# Nanobody mutations at the surface of a ParB/Sulfiredoxin domain-containing protein

The surface covered by the binder consisted mainly of a helical face, with nonpolar side chains set among charged ones, bordered by a strand and a loop. It belonged to a ParB/Sulfiredoxin domain-containing protein from Candidatus Shapirobacteria, and the binder was a 126-residue nanobody. All structures and binding effects were computed, not measured.

Target sequence: MTERMVKLDKNVIFPTGYPRKESSINVGRVTRLEDLSLWDIMVDDIDGLLFVFEGNHRVGRALELAEGQEIPLDVERVSFQRKAEILAFQDKMANNGIRNYPDFIQRMQQLRKEK

Starting nanobody: QVQLVESGGGSVQAGGSLRLSCAASGNTASIYVAGWFRQAPGKEREGVAALSYRRGTTYYADSVKGRFTVSLDNAKNTVYLQMNSLKPEDTALYYCAAITAAPGADRYHEWVIWYWGQGTQVTVSA

Structure prediction before any mutation:
């Protein structure tokens, strides 16, 4: 596992979980990138695309606040079996309307507004 | 339950082509990814190619990129591996594999169920 400077780019970074209400509200309270804890965010590198293993909501918030900036992330190259498992979950998420970070972020925004 | 049956293996000279088929049956609507693995004598099993059912995203091992193509025929519930420019190093028992979701899981590392075929032999002679 190697820490790398990674550009916040919604076409390169992908979520691997569904947005949850409590987490969406919590990250939404942070209004500046420098106030957001980016430590221990872990991503899996599959052929140059980055899939968030841990920190899905924090990465989503970072993309809302400061797309285009570089941040330090822990990047891991993964086995072919892990790649296939991530593909399977991406397919499941897409079937439920979450294809990418724009979809994830939109759902986080909706969850923050629900009573 | 998902059952997977491979076919299309055989012997071919280097530079040749083969197409493998993997027919899926049972609860095929539960499949999210299917793909191909191979195992040569004395070596560990390795991934070759994988394809997501809904997004069509594919991954290939570096050793087969540009030579092999994985594809899906949804109407037949069949996954194919087109193997071109075959080399002796491609000689192996080729397995089809499929991934489904465990009920109730909501994170990828918590939910995978793997199904495997019995394998089909590919032999590439110099």

Residues were numbered sequentially along each chain, without an antibody numbering scheme. In the starting model, the nanobody's three binding loops (CDR1, CDR2 and CDR3) and framework Phe37 lay along the target helix from Phe80 to Asn95, and CDR3 also reached target Thr16 and Phe53. Each variant was built on and compared with the reference, meaning the best design up to that point.

## Aromatic residues across the interface

The complex bearing phenylalanine in place of Tyr32 and glycine in place of Asp106 was predicted to be about as tight as the reference. Phe32 kept tyrosine's contacts with target Ala88, Asp91 and Lys92, suggesting that the hydroxyl was dispensable. Binder position 106 only grazed the target in either form, and binder Ala105 lost a backbone hydrogen bond to target Lys92. Neither mutation was kept.

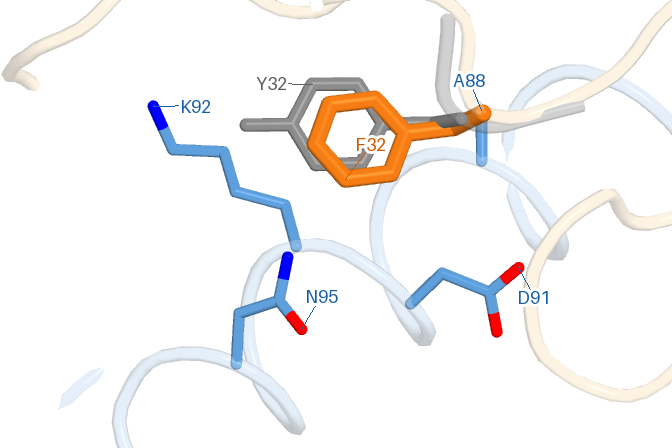
Phenylalanine (orange) in place of Tyr32 (gray), with target Ala88, Asp91, Lys92 and Asn95 (blue). In every panel, a dashed line is a polar contact in that particular model; the text goes by what most predictions agree on, which may be fewer bonds.

With threonine in place of Tyr108, affinity was expected to increase. The tyrosine had lain against target Thr16, Phe53, Arg82, Ile86 and Phe89 and hydrogen-bonded to target Asp44, whereas threonine formed a hydrogen bond to the backbone of target Thr16. A small polar residue may have suited this loop better, although the contacts alone did not explain the gain. This variant became the reference.

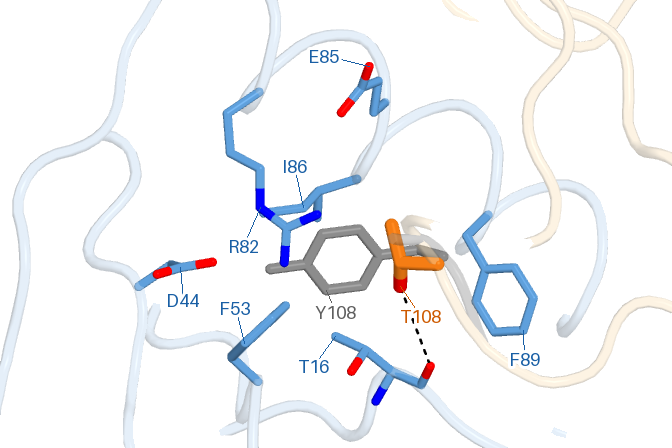
Threonine in place of Tyr108, with target Thr16, Asp44, Phe53, Arg82, Ile86 and Phe89.

The mutant with phenylalanine in place of Tyr59 was predicted to bind much as the reference did. The ring stayed against target Phe80, Lys83 and Leu87 and exchanged target Ile46 for Ala84, so this hydroxyl also appeared to add little. The mutation was set aside.

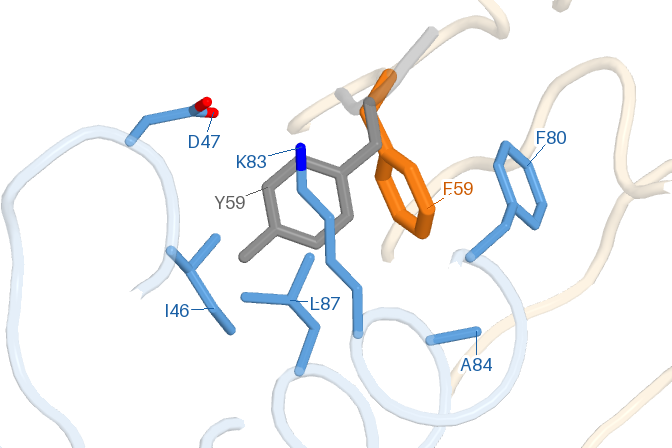
Phenylalanine in place of Tyr59, with target Ile46, Phe80, Lys83, Ala84 and Leu87.

## Around target Asp91

The variant with arginine in place of Ser52 engaged the target more strongly than the reference in the model. Serine had scarcely reached target Leu87 and Asp91, while arginine lay along the leucine and formed a salt bridge with the aspartate. Its long aliphatic stem and positive tip plausibly matched these adjoining nonpolar and acidic sites. Although binder Val33, Arg54 and Arg55 gave up some contacts, the mutation was carried forward.

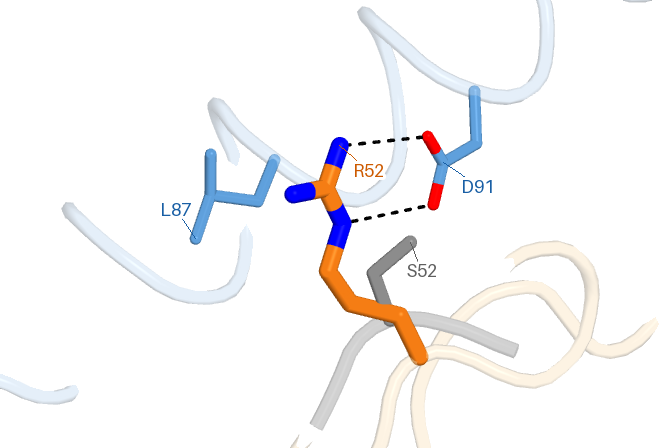
Arginine in place of Ser52, with target Leu87 and Asp91.

For histidine in place of Tyr32, the predicted outcome relative to the reference was a large loss. Histidine still met target Ala88, Asp91 and Lys92 and added a hydrogen bond to the aspartate, but binder Arg52 lost its salt bridge and its contact with target Leu87. The smaller, more polar ring may have competed with that arginine for the aspartate. Tyrosine was retained.

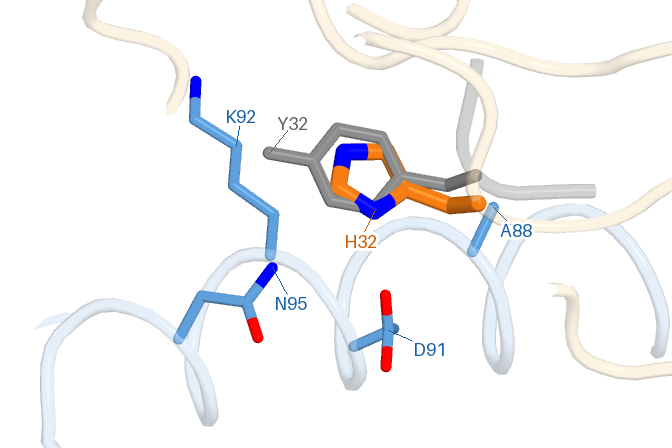
Histidine in place of Tyr32, with target Ala88, Asp91, Lys92 and Asn95.

## The helix and its neighbouring loop and strand

According to the structural model, valine in place of Arg107 together with glutamate in place of Thr108 increased binding. Arg107 had formed a salt bridge with target Glu54 but also sat near the positive target Arg20. Valine merely brushed target Phe89, and glutamate made no stable contact, whereas Thr108 had rested on that phenylalanine in the reference. Relief of charge repulsion was a possible cause, though the two effects could not be separated. Both mutations were adopted.

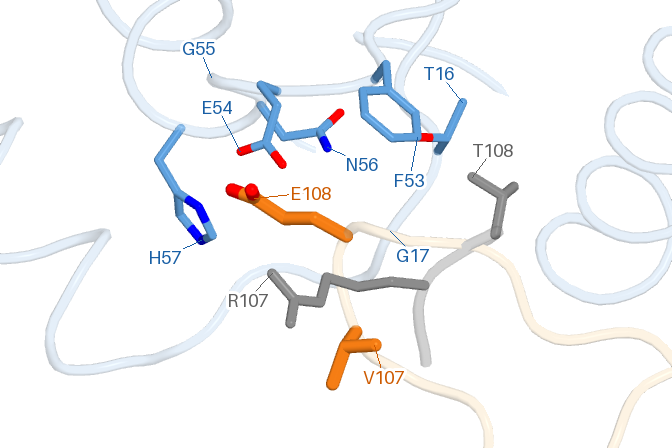
Glutamate in place of Thr108 and valine in place of Arg107, with the old binder laid onto the new pose near target Thr16, Phe53 and Glu54.

The modelled complex with isoleucine in place of Ala101 was about as tight as the reference. Alanine had touched target Lys92, and the larger side chain also reached target Ala88 and Phe89. This added nonpolar contact brought no evident benefit, and alanine stayed.

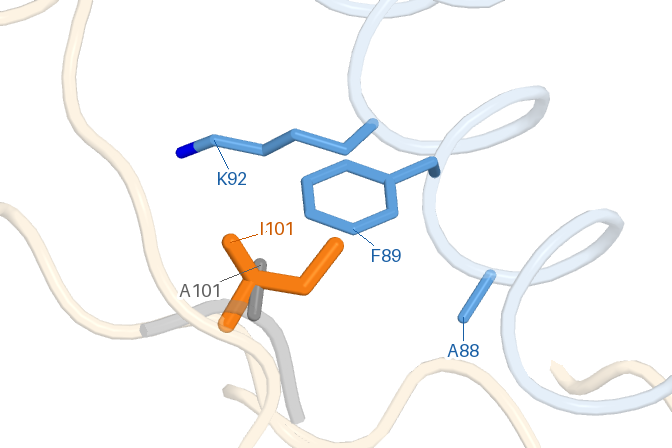
Isoleucine in place of Ala101, with target Ala88, Phe89 and Lys92.

With phenylalanine in place of Tyr59 and methionine in place of His109, predicted affinity rose. Either ring at binder position 59 covered target Phe80, Lys83, Ala84 and Leu87. His109 had leaned on target Phe53, whereas methionine only skimmed target Lys92, so the contacts offered no clear explanation. The earlier neutral result for Phe59 pointed toward methionine, but it came from a different background. Both mutations entered the reference.

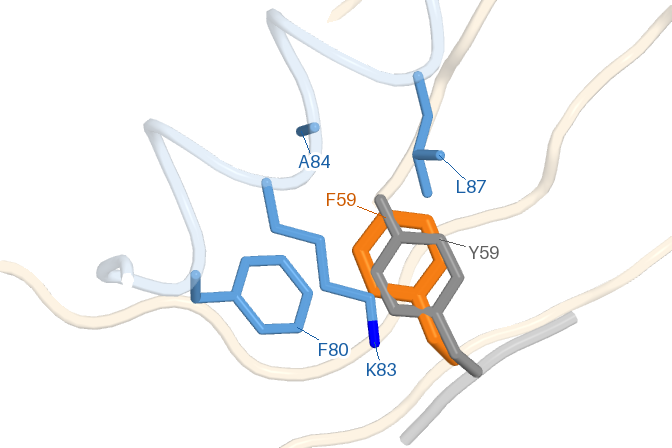
Phenylalanine in place of Tyr59, with target Phe80, Lys83, Ala84 and Leu87.

The mutant with isoleucine in place of both Ala101 and Val112 was expected to bind about as avidly as the reference. Ile101 again extended to target Ala88 and Phe89, and Ile112 met target Glu85 as valine had. A salt bridge also appeared between binder Glu108 and target Arg20, but the pair was not kept.

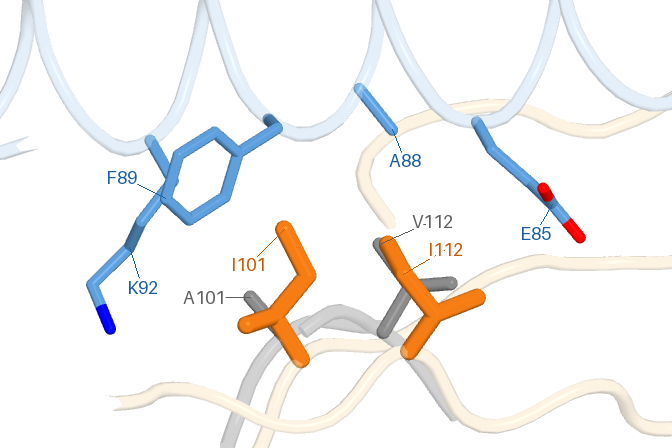
Isoleucine in place of Ala101 and Val112, with target Glu85, Ala88, Phe89 and Lys92.

The variant with only isoleucine in place of Ala101 was computed to engage the target about as strongly as the current reference. It made the same additional contacts with target Ala88 and Phe89, implying that the site had room for bulk but did not need it. The reference was unchanged.

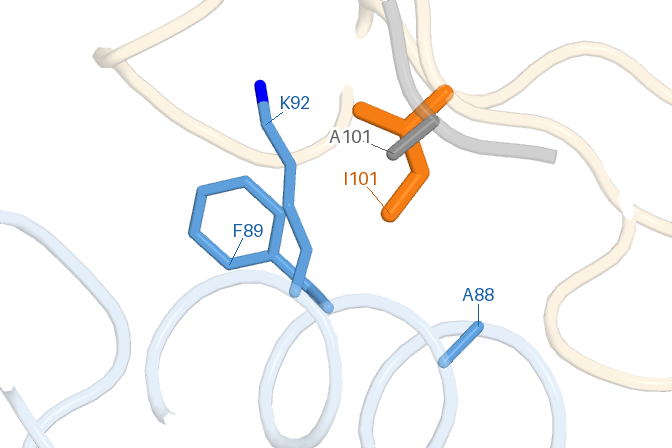
Isoleucine in place of Ala101, beside target Ala88, Phe89 and Lys92.

## CDR1 and the loops around target Ala88 to Lys92

The predicted outcome for threonine in place of Ile31 was essentially a tie with the reference. Neither side chain held a stable contact with the target, which probably explained the tolerance, even though contacts with target Asp91 and Lys92 shifted elsewhere. Isoleucine remained.

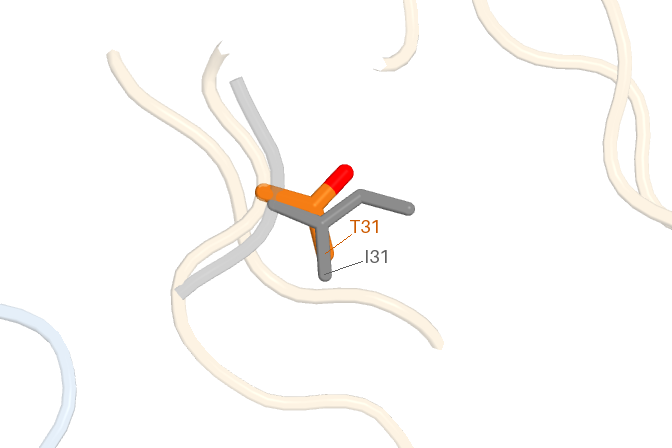
Threonine in place of Ile31, with no target residue close enough to be drawn.

According to the model, valine in place of Tyr32, tyrosine in place of Ile99 and glutamate in place of Met109 together greatly decreased binding. In the reference, Tyr32 had covered target Ala88, Asp91 and Lys92, Ile99 had sat against target Ala84 and Ala88, and Met109 had grazed target Lys92. The variant could not be placed reliably, so its contacts were uncertain. Removing one ring and crowding another against the alanines may have spoiled the fit, but no single mutation could be blamed. All were discarded.

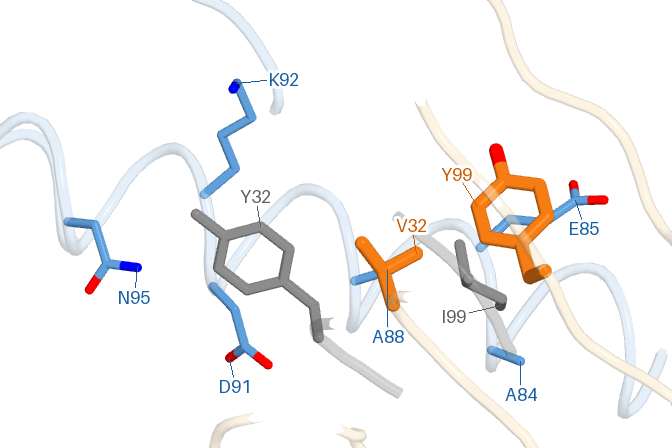
Tyrosine in place of Ile99 and valine in place of Tyr32, with target Ala84, Glu85, Ala88, Asp91 and Lys92.

The complex with histidine in place of Arg55 and aspartate in place of Ala102 was predicted to differ little from the reference. Histidine offered target Asp91 a hydrogen bond where arginine had formed a salt bridge, perhaps an adequate exchange with binder Arg52 nearby. Asp102 preserved alanine's backbone hydrogen bond to target Lys92. Neither mutation was adopted.

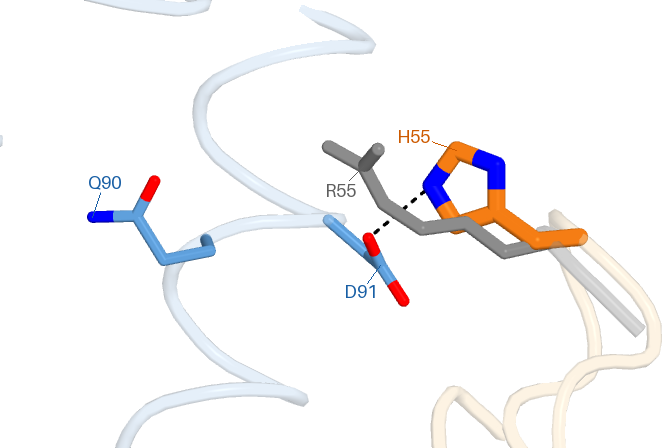
Histidine in place of Arg55, with target Gln90 and Asp91.

With proline in place of Ala102, affinity was expected to stay about level. The backbone hydrogen bond to target Lys92 again survived, consistent with an interaction that depended little on the side chain. The reference was retained.

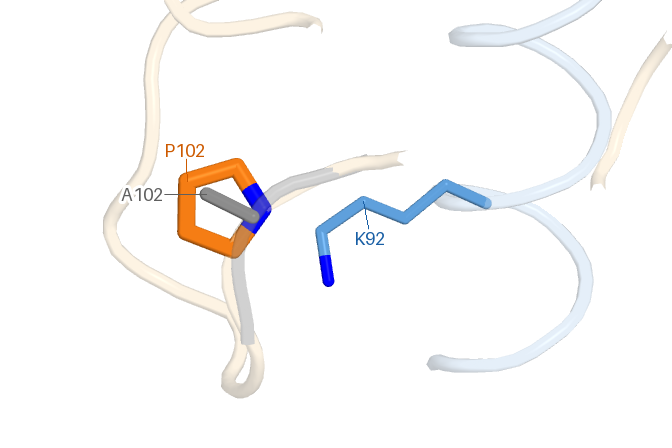
Proline in place of Ala102, with target Lys92.

## Along the length of the helix

The mutant with isoleucine in place of Val112 was predicted to bind about as well as the reference. Isoleucine kept the contact with target Glu85 and also reached target Phe89, but the extra carbon apparently mattered little. This variant was set aside.

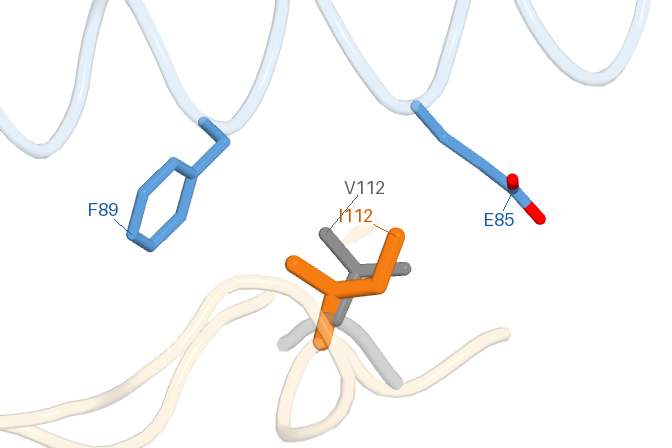
Isoleucine in place of Val112, with target Glu85 and Phe89.

The variant with proline in place of Ala102, threonine in place of Ala105 and isoleucine in place of Val112 was computed to engage the target more strongly than the reference. Pro102 kept the backbone bond to target Lys92, and Ile112 remained against target Glu85. Thr105 added target Asn96 to alanine's contact with target Tyr18, while binder Val107 gained contact with that tyrosine and a backbone hydrogen bond to target Arg20. Because the other two mutations had each been neutral on this reference, threonine probably contributed, alone or in concert with them, perhaps by seating CDR3 between the target's helix and loop. All three were carried forward.

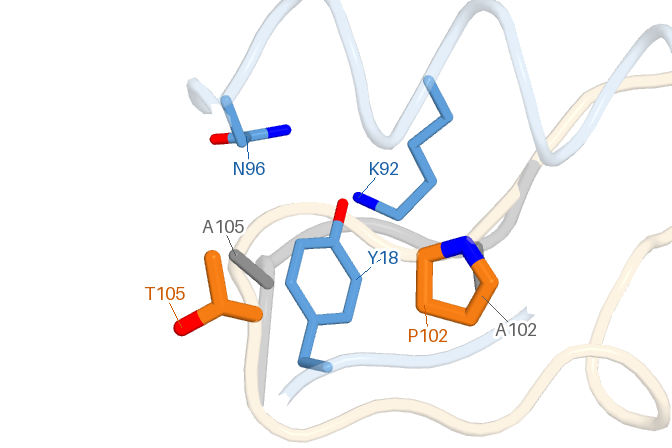
Threonine in place of Ala105 and proline in place of Ala102, with target Tyr18, Lys92 and Asn96.

For aspartate in place of Tyr32 and histidine in place of Phe59, the predicted result was a large loss against the reference. Asp32 formed a salt bridge with target Lys92 but no longer touched target Asp91, and His59 lost target Phe80 and Ala84. Hydrogen bonds from binder Arg54 and Pro102 also disappeared. Reduced nonpolar coverage and an acid placed near target Asp91 were both plausible causes. The variant was rejected.

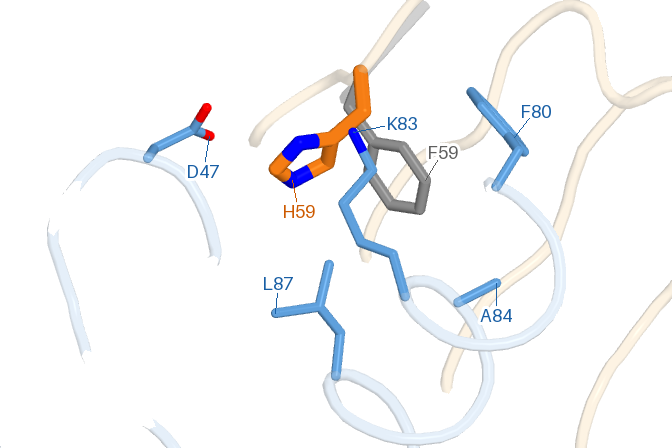
Histidine in place of Phe59, with target Asp47, Phe80, Lys83, Ala84 and Leu87.

## The whole interface

The best design overall carried Arg52, Phe59, Pro102, Thr105, Val107, Glu108, Met109 and Ile112. It was predicted to bind far better than the starting nanobody, and its interface was modelled with confidence.

Final nanobody: QVQLVESGGGSVQAGGSLRLSCAASGNTASIYVAGWFRQAPGKEREGVAALRYRRGTTFYADSVKGRFTVSLDNAKNTVYLQMNSLKPEDTALYYCAAITAPPGTDVEMEWIIWYWGQGTQVTVSA

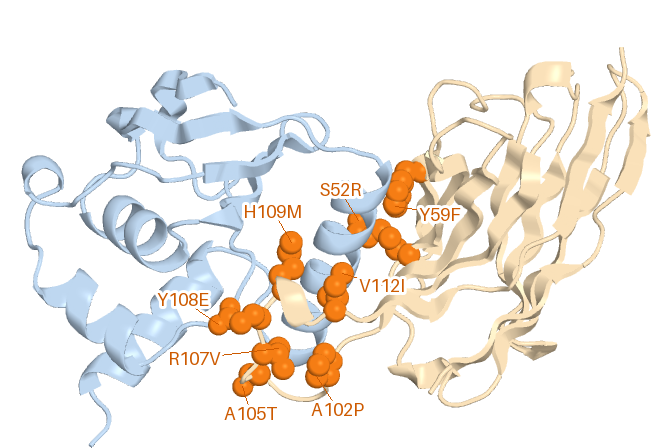
The final complex, with the target in pale blue, the binder in pale orange and side chains that differ from the start as orange spheres.

The predictions favored a binder that covered the target helix with aromatic and aliphatic side chains. Tyrosine or phenylalanine suited binder position 32, over target Ala88, and binder position 59, over target Phe80 and Leu87. Arginine at binder position 52 supplied both reach and a positive charge for target Asp91. Binder Phe37, Ile99 and Trp114 also lined the helix, and binder Arg54 hydrogen-bonded to target Asn95, although none was tested individually.

In CDR3, the favored combination placed threonine at 105 and uncharged valine at 107 beside target Tyr18, a nonaromatic polar residue at 108, and methionine at 109 against target Ile86 and Phe89. Much of that evidence came from grouped mutations, and extra bulk at binder positions 101 or 112 offered no predicted advantage by itself. The predictions argued against histidine at binder position 32. Less directly, they disfavored valine or aspartate there, histidine at 59, a large ring at 99, and a positive charge facing target Arg20.